# Fitting a helical minibinder to an adhesin's β-strands

A β-sheet offers a binder a broad surface with few deep pockets. To hold on, a helix must match its side chains to the relief of the strands and repay the cost of displacing water. Here the sheet belongs to the YadA-like C-terminal membrane anchor domain-containing protein of Acinetobacter, a trimeric autotransporter adhesin, and the binder is a 64-residue miniprotein that presents two helices. All structures and binding effects are predictions from modelled interfaces, not measurements.

Target sequence: MDAGNTQITHVTAGTKVTDAVNLGQLQSTVSIFGGGSTINSDGSIKNPTYNVNGGTYNNVGDALGALNQVDIDLGNRITNLQQTFNKRIDDVEDKLSAGVASALALESAPYVAGKYTYAAGSGFYNGQSALGVSLRKTADNGRWSLTGGVAAASQGEASFRIGINGVID

Starting binder: NPSPSDKEKFKRIIRGLITAVERLLDELDKIEKAVGDANPEMREMIREFMEVLRRILEALRRMV

Structure prediction before any mutation:
């Protein structure tokens, strides 16, 4: 059968495997692609345009490949971020635990009228250790003291405190 | 006899104590000035306490 370079008109949409398809069925198929894909006035197919992560792609396979690469990159970035957060959390825990150990190391010096007194101590918390030294001067009348203490651990920032103590009649 | 690692750990703790005494002195100086003439006994005791801390600071600095 030779149509002699003519169009075959009035073709009903095919339903059986040996039927011809019409242009309406092709238009429906092309519309599934989206991305501006259509049939041009000359009967050719305008390829879709898909945007993925700032790039443009003119077929489904390339767009899906680009999307898959974005997904892989995001997965790797999440993994790296998780490792960074875990290391930061552990570091913060160690430094804060060292601070707690430092606070525990501060022993109160005795209250003795008119004297300088001192205390030394150690503190331990969550695998951290610290040493502390405190100094007290009590007034000659024995009614109040000024105190100061310092502590340091093997890691973290050093700590200090200042205090006043008194007697109530 | 302490190991070399124990000596470095000890010196790091002493440097921490030095820093803490320096900060303590800074805060006591602020308190001394804030007390001023309102309580001469307290001001003088703070000054005396700071002098003792300066001697301790010198001793700590010799240990590192």
């Amino acid at each position: 059968m030779d149509a002699g370079n003519t169009q075959i008109t009035h073709v009903t949409a095919g339903t059986k495997v040996t039927d011809a398809v019409n242009l309406g069925q092709l238009q429906s198929t092309v519309s599934i692609f989206g991305g501006g894909s259509t049939i041009n006035s000359d009967g050719s197919i305008k390829n879709p345009t898909y945007n993925v992560n700032g790039g443009t792609y003119n077929n489904v396979g390339d767009a899906l490949g680009a999307l898959n690469q974005v997904d892989i990159d995001l997965g790797n970035r999440i993994t790296n971020l998780q490792q960074t957060f875990n290391k930061r959390i552990d570091d913060v825990e160690d430094k804060l635990s060292a601070g707690v150990a430092s606070a525990l190391a501060l022993e109160s010096a005795p209250y003795v009228a008119g004297k300088y007194t001192y205390a030394a101590g150690s503190g331990f918390y969550n695998g951290q250790s610290a040493l502390g030294v405190s100094l007290r001067k009590t007034a000659d009348n024995g009614r109040w003291s000024l105190t100061g203490g310092v502590a340091a651990a093997s890691q973290g920032e050093a700590s200090f405190r200042i205090g006043i103590n008194g007697v109530i009649d | 006899n302490p190991s070399p690692s124990d000596k470095e750990k000890f010196k790091r703790i002493i440097r921490g104590l030095i820093t803490a005494v320096e900060r303590l002195l800074d805060e006591l100086d602020k308190i001394e000035k804030a007390v001023g003439d309102a309580n001469p006994e307290m001001r003088e005791m703070i000054r005396e306490f700071m002098e003792v801390l300066r001697r301790i600071l010198e001793a700590l600095r010799r240990m590192v």

Each design adds mutations to the template, the best binder so far. Mutations are always in the binder.

## 1. What do L25I and E27S do?

In the binder's first helix, L25 has no lasting contact with the target, while E27 lies against target F160.

The pair is computed to be favorable, and this design becomes the template. S27 still meets F160, and I25 stays out of the interface. Removing a charge beside an aromatic ring may help, but the contacts show no clear cause.

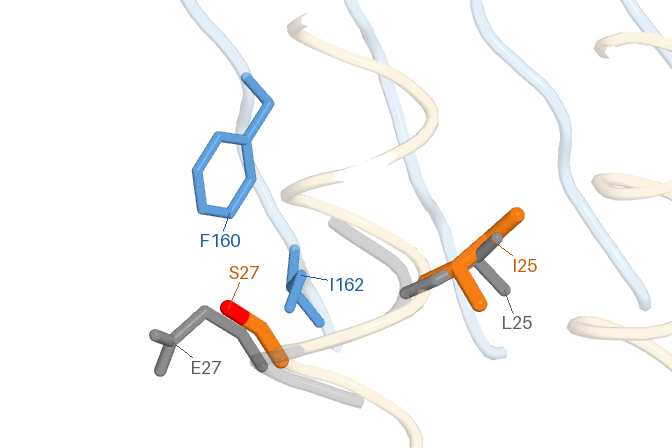
E27S and L25I near target F160 and I162, with old side chains in gray, new ones in orange and target residues in blue. Only one of the repeated predictions is pictured each time, with dashes for its possible hydrogen bonds; only those that persist from model to model count as bonds in the text.

## 2. How do F10P and R23Y compare?

Binder F10 only grazes target L131. Binder R23 forms a salt bridge with target E157 and rests on F160.

Computed binding goes down, so the template stays. Y23 keeps the F160 contact but loses the salt bridge, and P10 makes no persistent contact. Either the lost charge pair or a proline in the helix could be responsible.

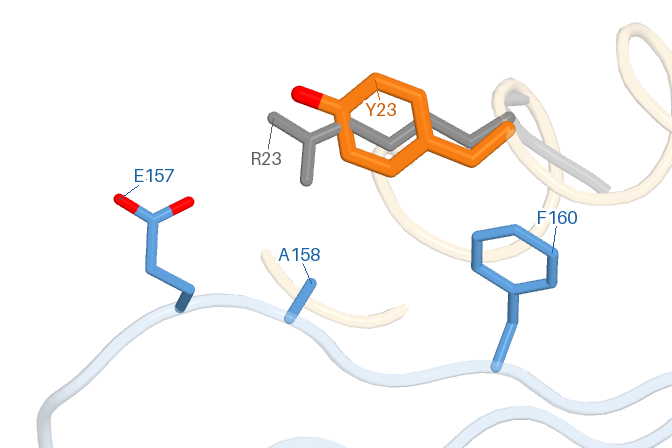
R23Y beside target E157, A158 and F160.

## 3. What follows from A20F and R23W?

Binder A20 sets its methyl group against target V150, one turn from R23 and its contacts with target E157 and F160.

This design scores far below the template, and no reliable binding pose emerges. A ring at position 20 may hold the helix off the sheet, and tryptophan cannot replace arginine's charge.

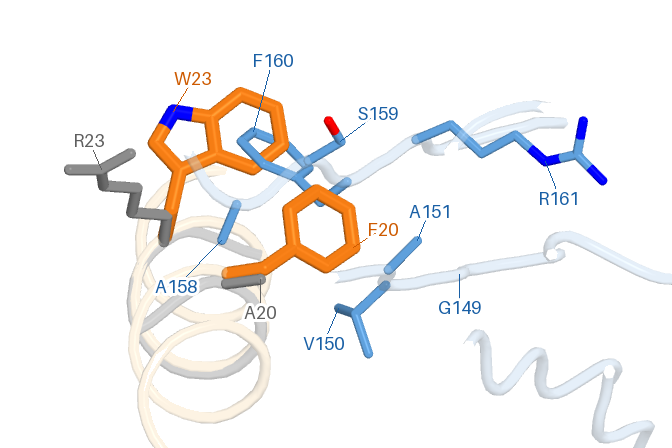
A20F and R23W overlaid on the template's pose, near target V150 and F160.

## 4. What happens with I13Y, A20R and L24V?

Binder I13 covers target L131 and A152 through S154. A20 meets target V150, and L24 contacts target G148, F160 and I162.

The mutations are predicted to diminish binding sharply, leaving the binder's placement uncertain. Arginine probably forces bulk and charge against a nonpolar patch, while valine shortens the reach of position 24. Their effects cannot be separated from the tyrosine's.

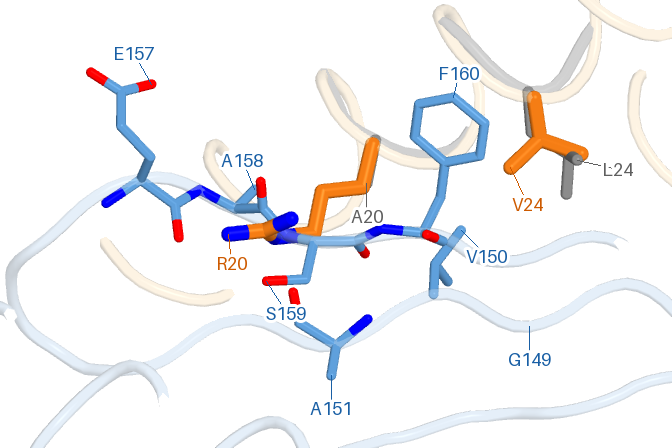
A20R and L24V superimposed on the template's pose, near target V150, E157 and F160.

## 5. Where do I56W and L60F lead?

In the binder's second helix, I56 brushes target L135, and L60 has no regular partner on the target.

Computed binding goes up, and both mutations enter the template. W56 spreads across target Y118, V133, S134 and L135, while F60 reaches V133. Binder L53 also gains contact with L135. Broader nonpolar coverage is a plausible cause, though neither ring can be credited alone.

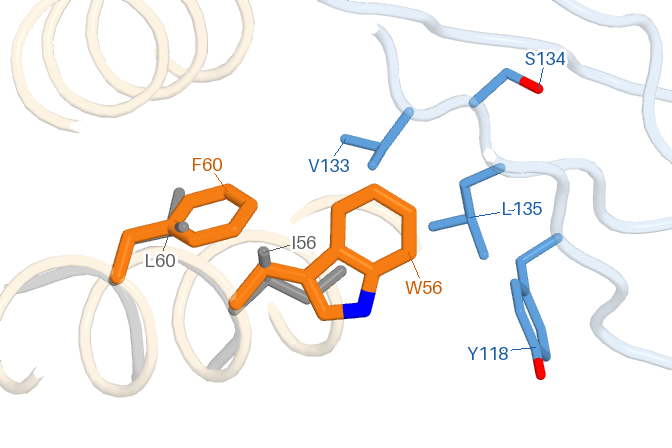
I56W and L60F beside target Y118, V133, S134 and L135.

## 6. How does the interface respond to L24Q and F49W?

Binder L24 sits on target G148, V150, F160 and I162. Binder F49 spans two target strands, L135 through K137 and L146 through G148.

The design is computed to be strongly unfavorable. Q24 hydrogen-bonds to the backbone of target G149 and R161 but gives up G148 and V150, while W49 loses K137. Neighbors shift too: binder M45 and E48 gain contacts at target Y116, while binder V52 loses Y116 and L53 loses L135. The new polar bonds apparently do not repay the disturbed packing.

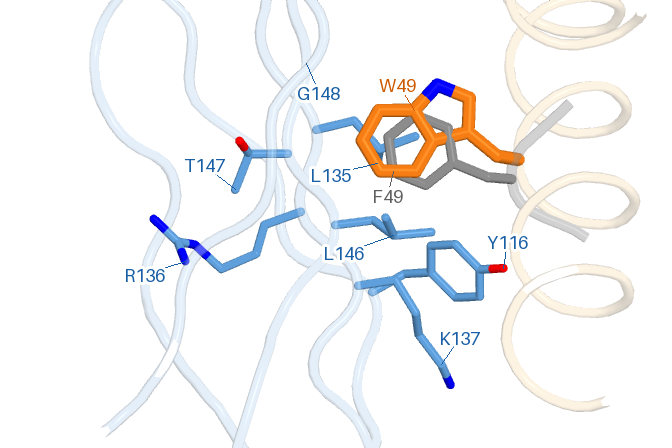
F49W among target Y116, L135, K137, L146 and G148.

## 7. What changes with V21T, E51P and R55L?

Binder V21 leans on target V150. Binder E51 and R55 make no sustained contact with the target.

This design scores above the template and replaces it. T21 only skims V150, and P51 and L55 remain outside the interface. Elsewhere, binder E41 gains a hydrogen bond to target W144, M45 gains contact with target L146, and E48 now hydrogen-bonds to target Y116 through backbone. The second helix may have settled differently, but the mutated residues' own contacts do not explain the gain.

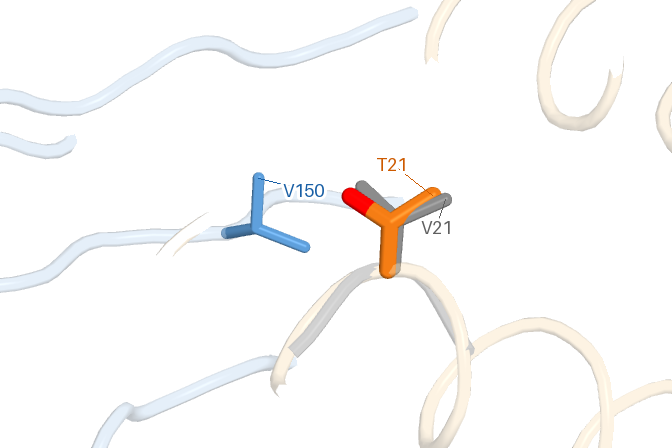
V21T next to target V150.

## 8. What is the effect of A20M and F49A?

Binder A20 faces target V150, and F49 bridges the strands carrying target L135 and L146.

Computed binding goes down steeply, and the model finds no convincing pose. Methionine may crowd the first helix's seat, while alanine probably leaves a gap where the ring lay.

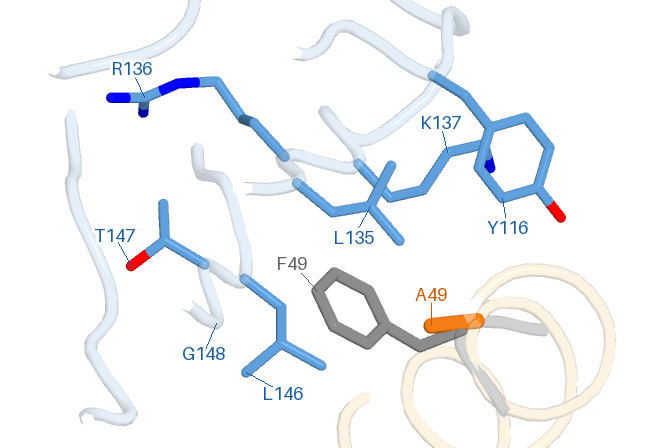
F49A overlaid on the template's pose, near target L135, K137, L146 and G148.

## 9. How do I13Q and V52I fare?

Binder I13 lies over target L131 and A152 through S154, while V52 touches target Y116 and L135.

Together they are predicted to diminish binding, and neither is kept. Q13 hydrogen-bonds to target S129, including its backbone, but loses A152. I52 retains both of valine's partners. A polar amide may suit this largely nonpolar patch less well, although the extra bulk at 52 could also matter.

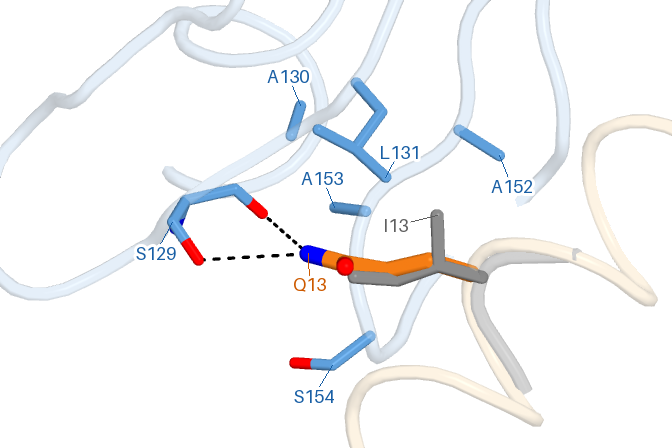
I13Q near target S129, L131, A152 and S154.

## 10. What comes of I13S, E41S and F49L?

Binder I13 contacts the target around L131, E41 rests on and hydrogen-bonds to target W144, and F49 covers the L135 and L146 strands.

The result scores far below the template, with no dependable pose. All three side chains shrink, so contact is probably lost at several sites at once.

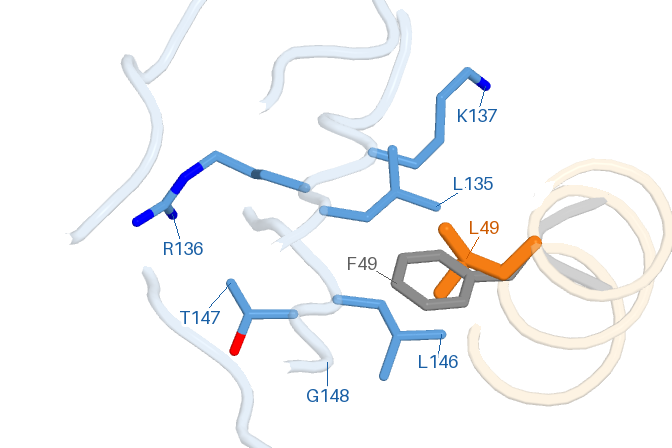
F49L superimposed on the template's pose, near target L135, K137 and L146.

## 11. What do A20W and V52L bring?

Binder A20 abuts target V150, and V52 sits against target Y116 and L135.

This combination is computed to be highly unfavorable, and its binding mode is unresolved. Every enlargement of A20 so far accompanies a large drop, which suggests a tight space, though L52 may contribute.

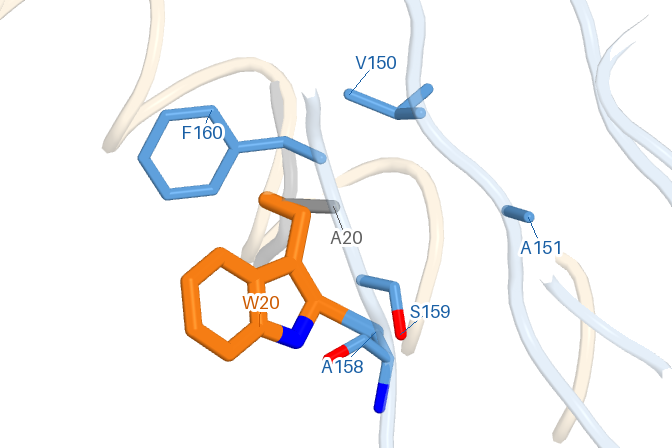
A20W near target V150, A151 and F160.

## 12. What happens with L17K and I31M?

Binder L17 rests on target V150, A151 and A152, whereas I31 makes only glancing contact with target I162.

A severe fall in computed binding follows, with no trustworthy pose. Lysine is the likelier cause, since it puts a charge on a nonpolar surface where leucine fits readily.

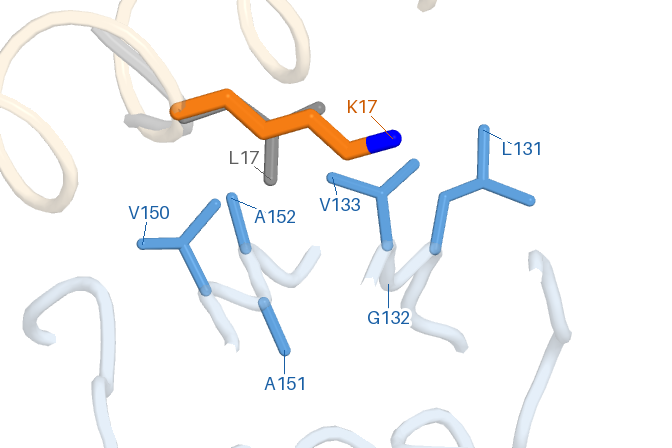
L17K among target L131, V133, V150 and A152.

## 13. How do I13V, A20L and L28F play out?

Along the binder's first helix, I13 meets the target's L131 patch, A20 meets target V150, and L28 meets target I162.

The trio is predicted to diminish binding greatly, and the complex cannot be modelled with confidence. All three positions remain hydrophobic, so shape is the probable problem, perhaps crowding at position 20 again.

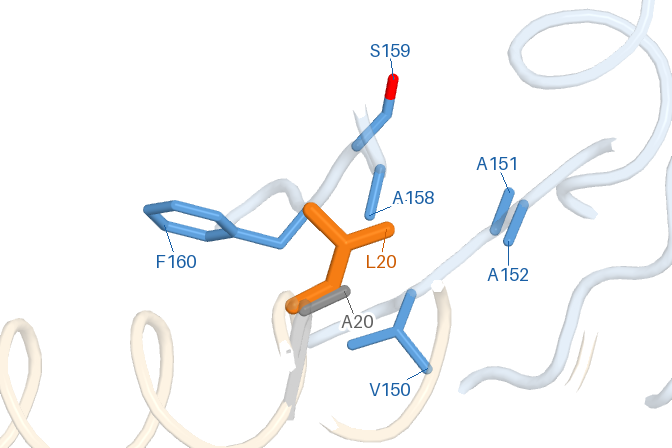
A20L overlaid on the template's pose, near target V150, A152 and F160.

## 14. What do M42F and W56L change?

Binder M42 touches target W144, while W56 covers target Y118 and V133 through L135.

Computed binding is essentially unchanged, so the template stays. F42 keeps W144 and adds target I164. L56 retains only V133, and binder F60 gains target V150. Gains may offset losses, or the tryptophan may matter less than its footprint suggests.

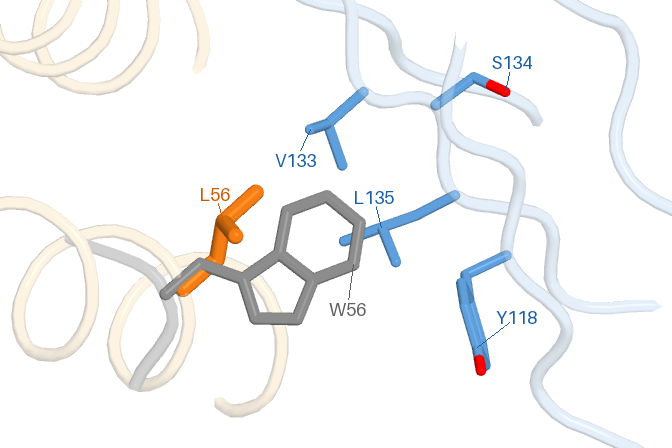
W56L beside target Y118, V133, S134 and L135.

## 15. Where do S27Y, A38D and W56I lead?

Binder S27 contacts target F160, and A38 sits in a loop with no steady target partner. W56 lies on target Y118 and V133 through L135.

The design scores about level with the template and is not adopted. Y27 adds target I162 to its F160 contact, D38 stays uninvolved, and I56 touches only L135. Tryptophan again looks replaceable at 56, although the tyrosine may be compensating.

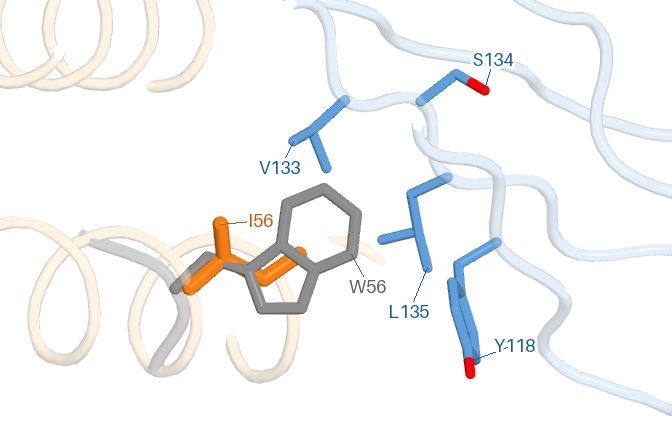
W56I near target Y118, V133, S134 and L135.

## 16. What results from E41M, I46L and E48D?

Binder E41 hydrogen-bonds to target W144, and I46 lightly touches target L146. Binder E48 forms a salt bridge with target K137 and a backbone hydrogen bond with Y116.

Computed binding goes down heavily, and no credible pose remains. Methionine cannot reproduce glutamate's hydrogen bond, and the shorter aspartate may fail to reach K137. The share due to L46 is unknown.

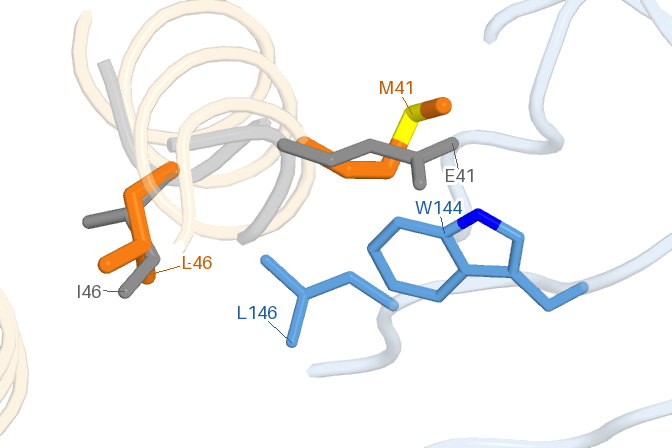
E41M and I46L superimposed on the template's pose, near target W144 and L146.

## What the target asks of a binder

Design 7 is the best overall and scores far above the start, with a confidently predicted interface. It carries V21T, L25I, E27S, E51P, R55L, I56W and L60F.

Final binder: NPSPSDKEKFKRIIRGLITATERLIDSLDKIEKAVGDANPEMREMIREFMPVLRLWLEAFRRMV

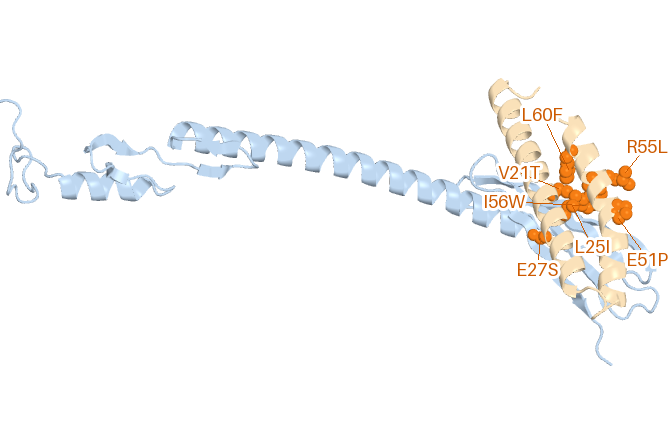
The final complex, with the target in pale blue, the binder in pale orange and side chains that differ from the start as orange spheres.

The predictions favor a closely fitted hydrophobic face, although mutations always come in groups, so each preference is an inference. On the binder's first helix, I13, L17, L24 and L28 supply aliphatic side chains across the target from L131 through V150 to I162. Between them, position 20 appears to need alanine's small size.

On the binder's second helix, the predictions favor phenylalanine at 49, spanning the target's L135 and L146 strands, flanked by M42, M45, V52 and L53. F60 usefully extends the modelled interface to target V133, while position 56 accepts several hydrophobic residues.

The favored charges lie around this face: binder R23 with target E157, binder E41 with target W144, and binder E48 with target K137. Avoid removing these partners, enlarging A20, resizing F49, or placing polar or charged groups at 13, 17 and 24, even when they offer new hydrogen bonds.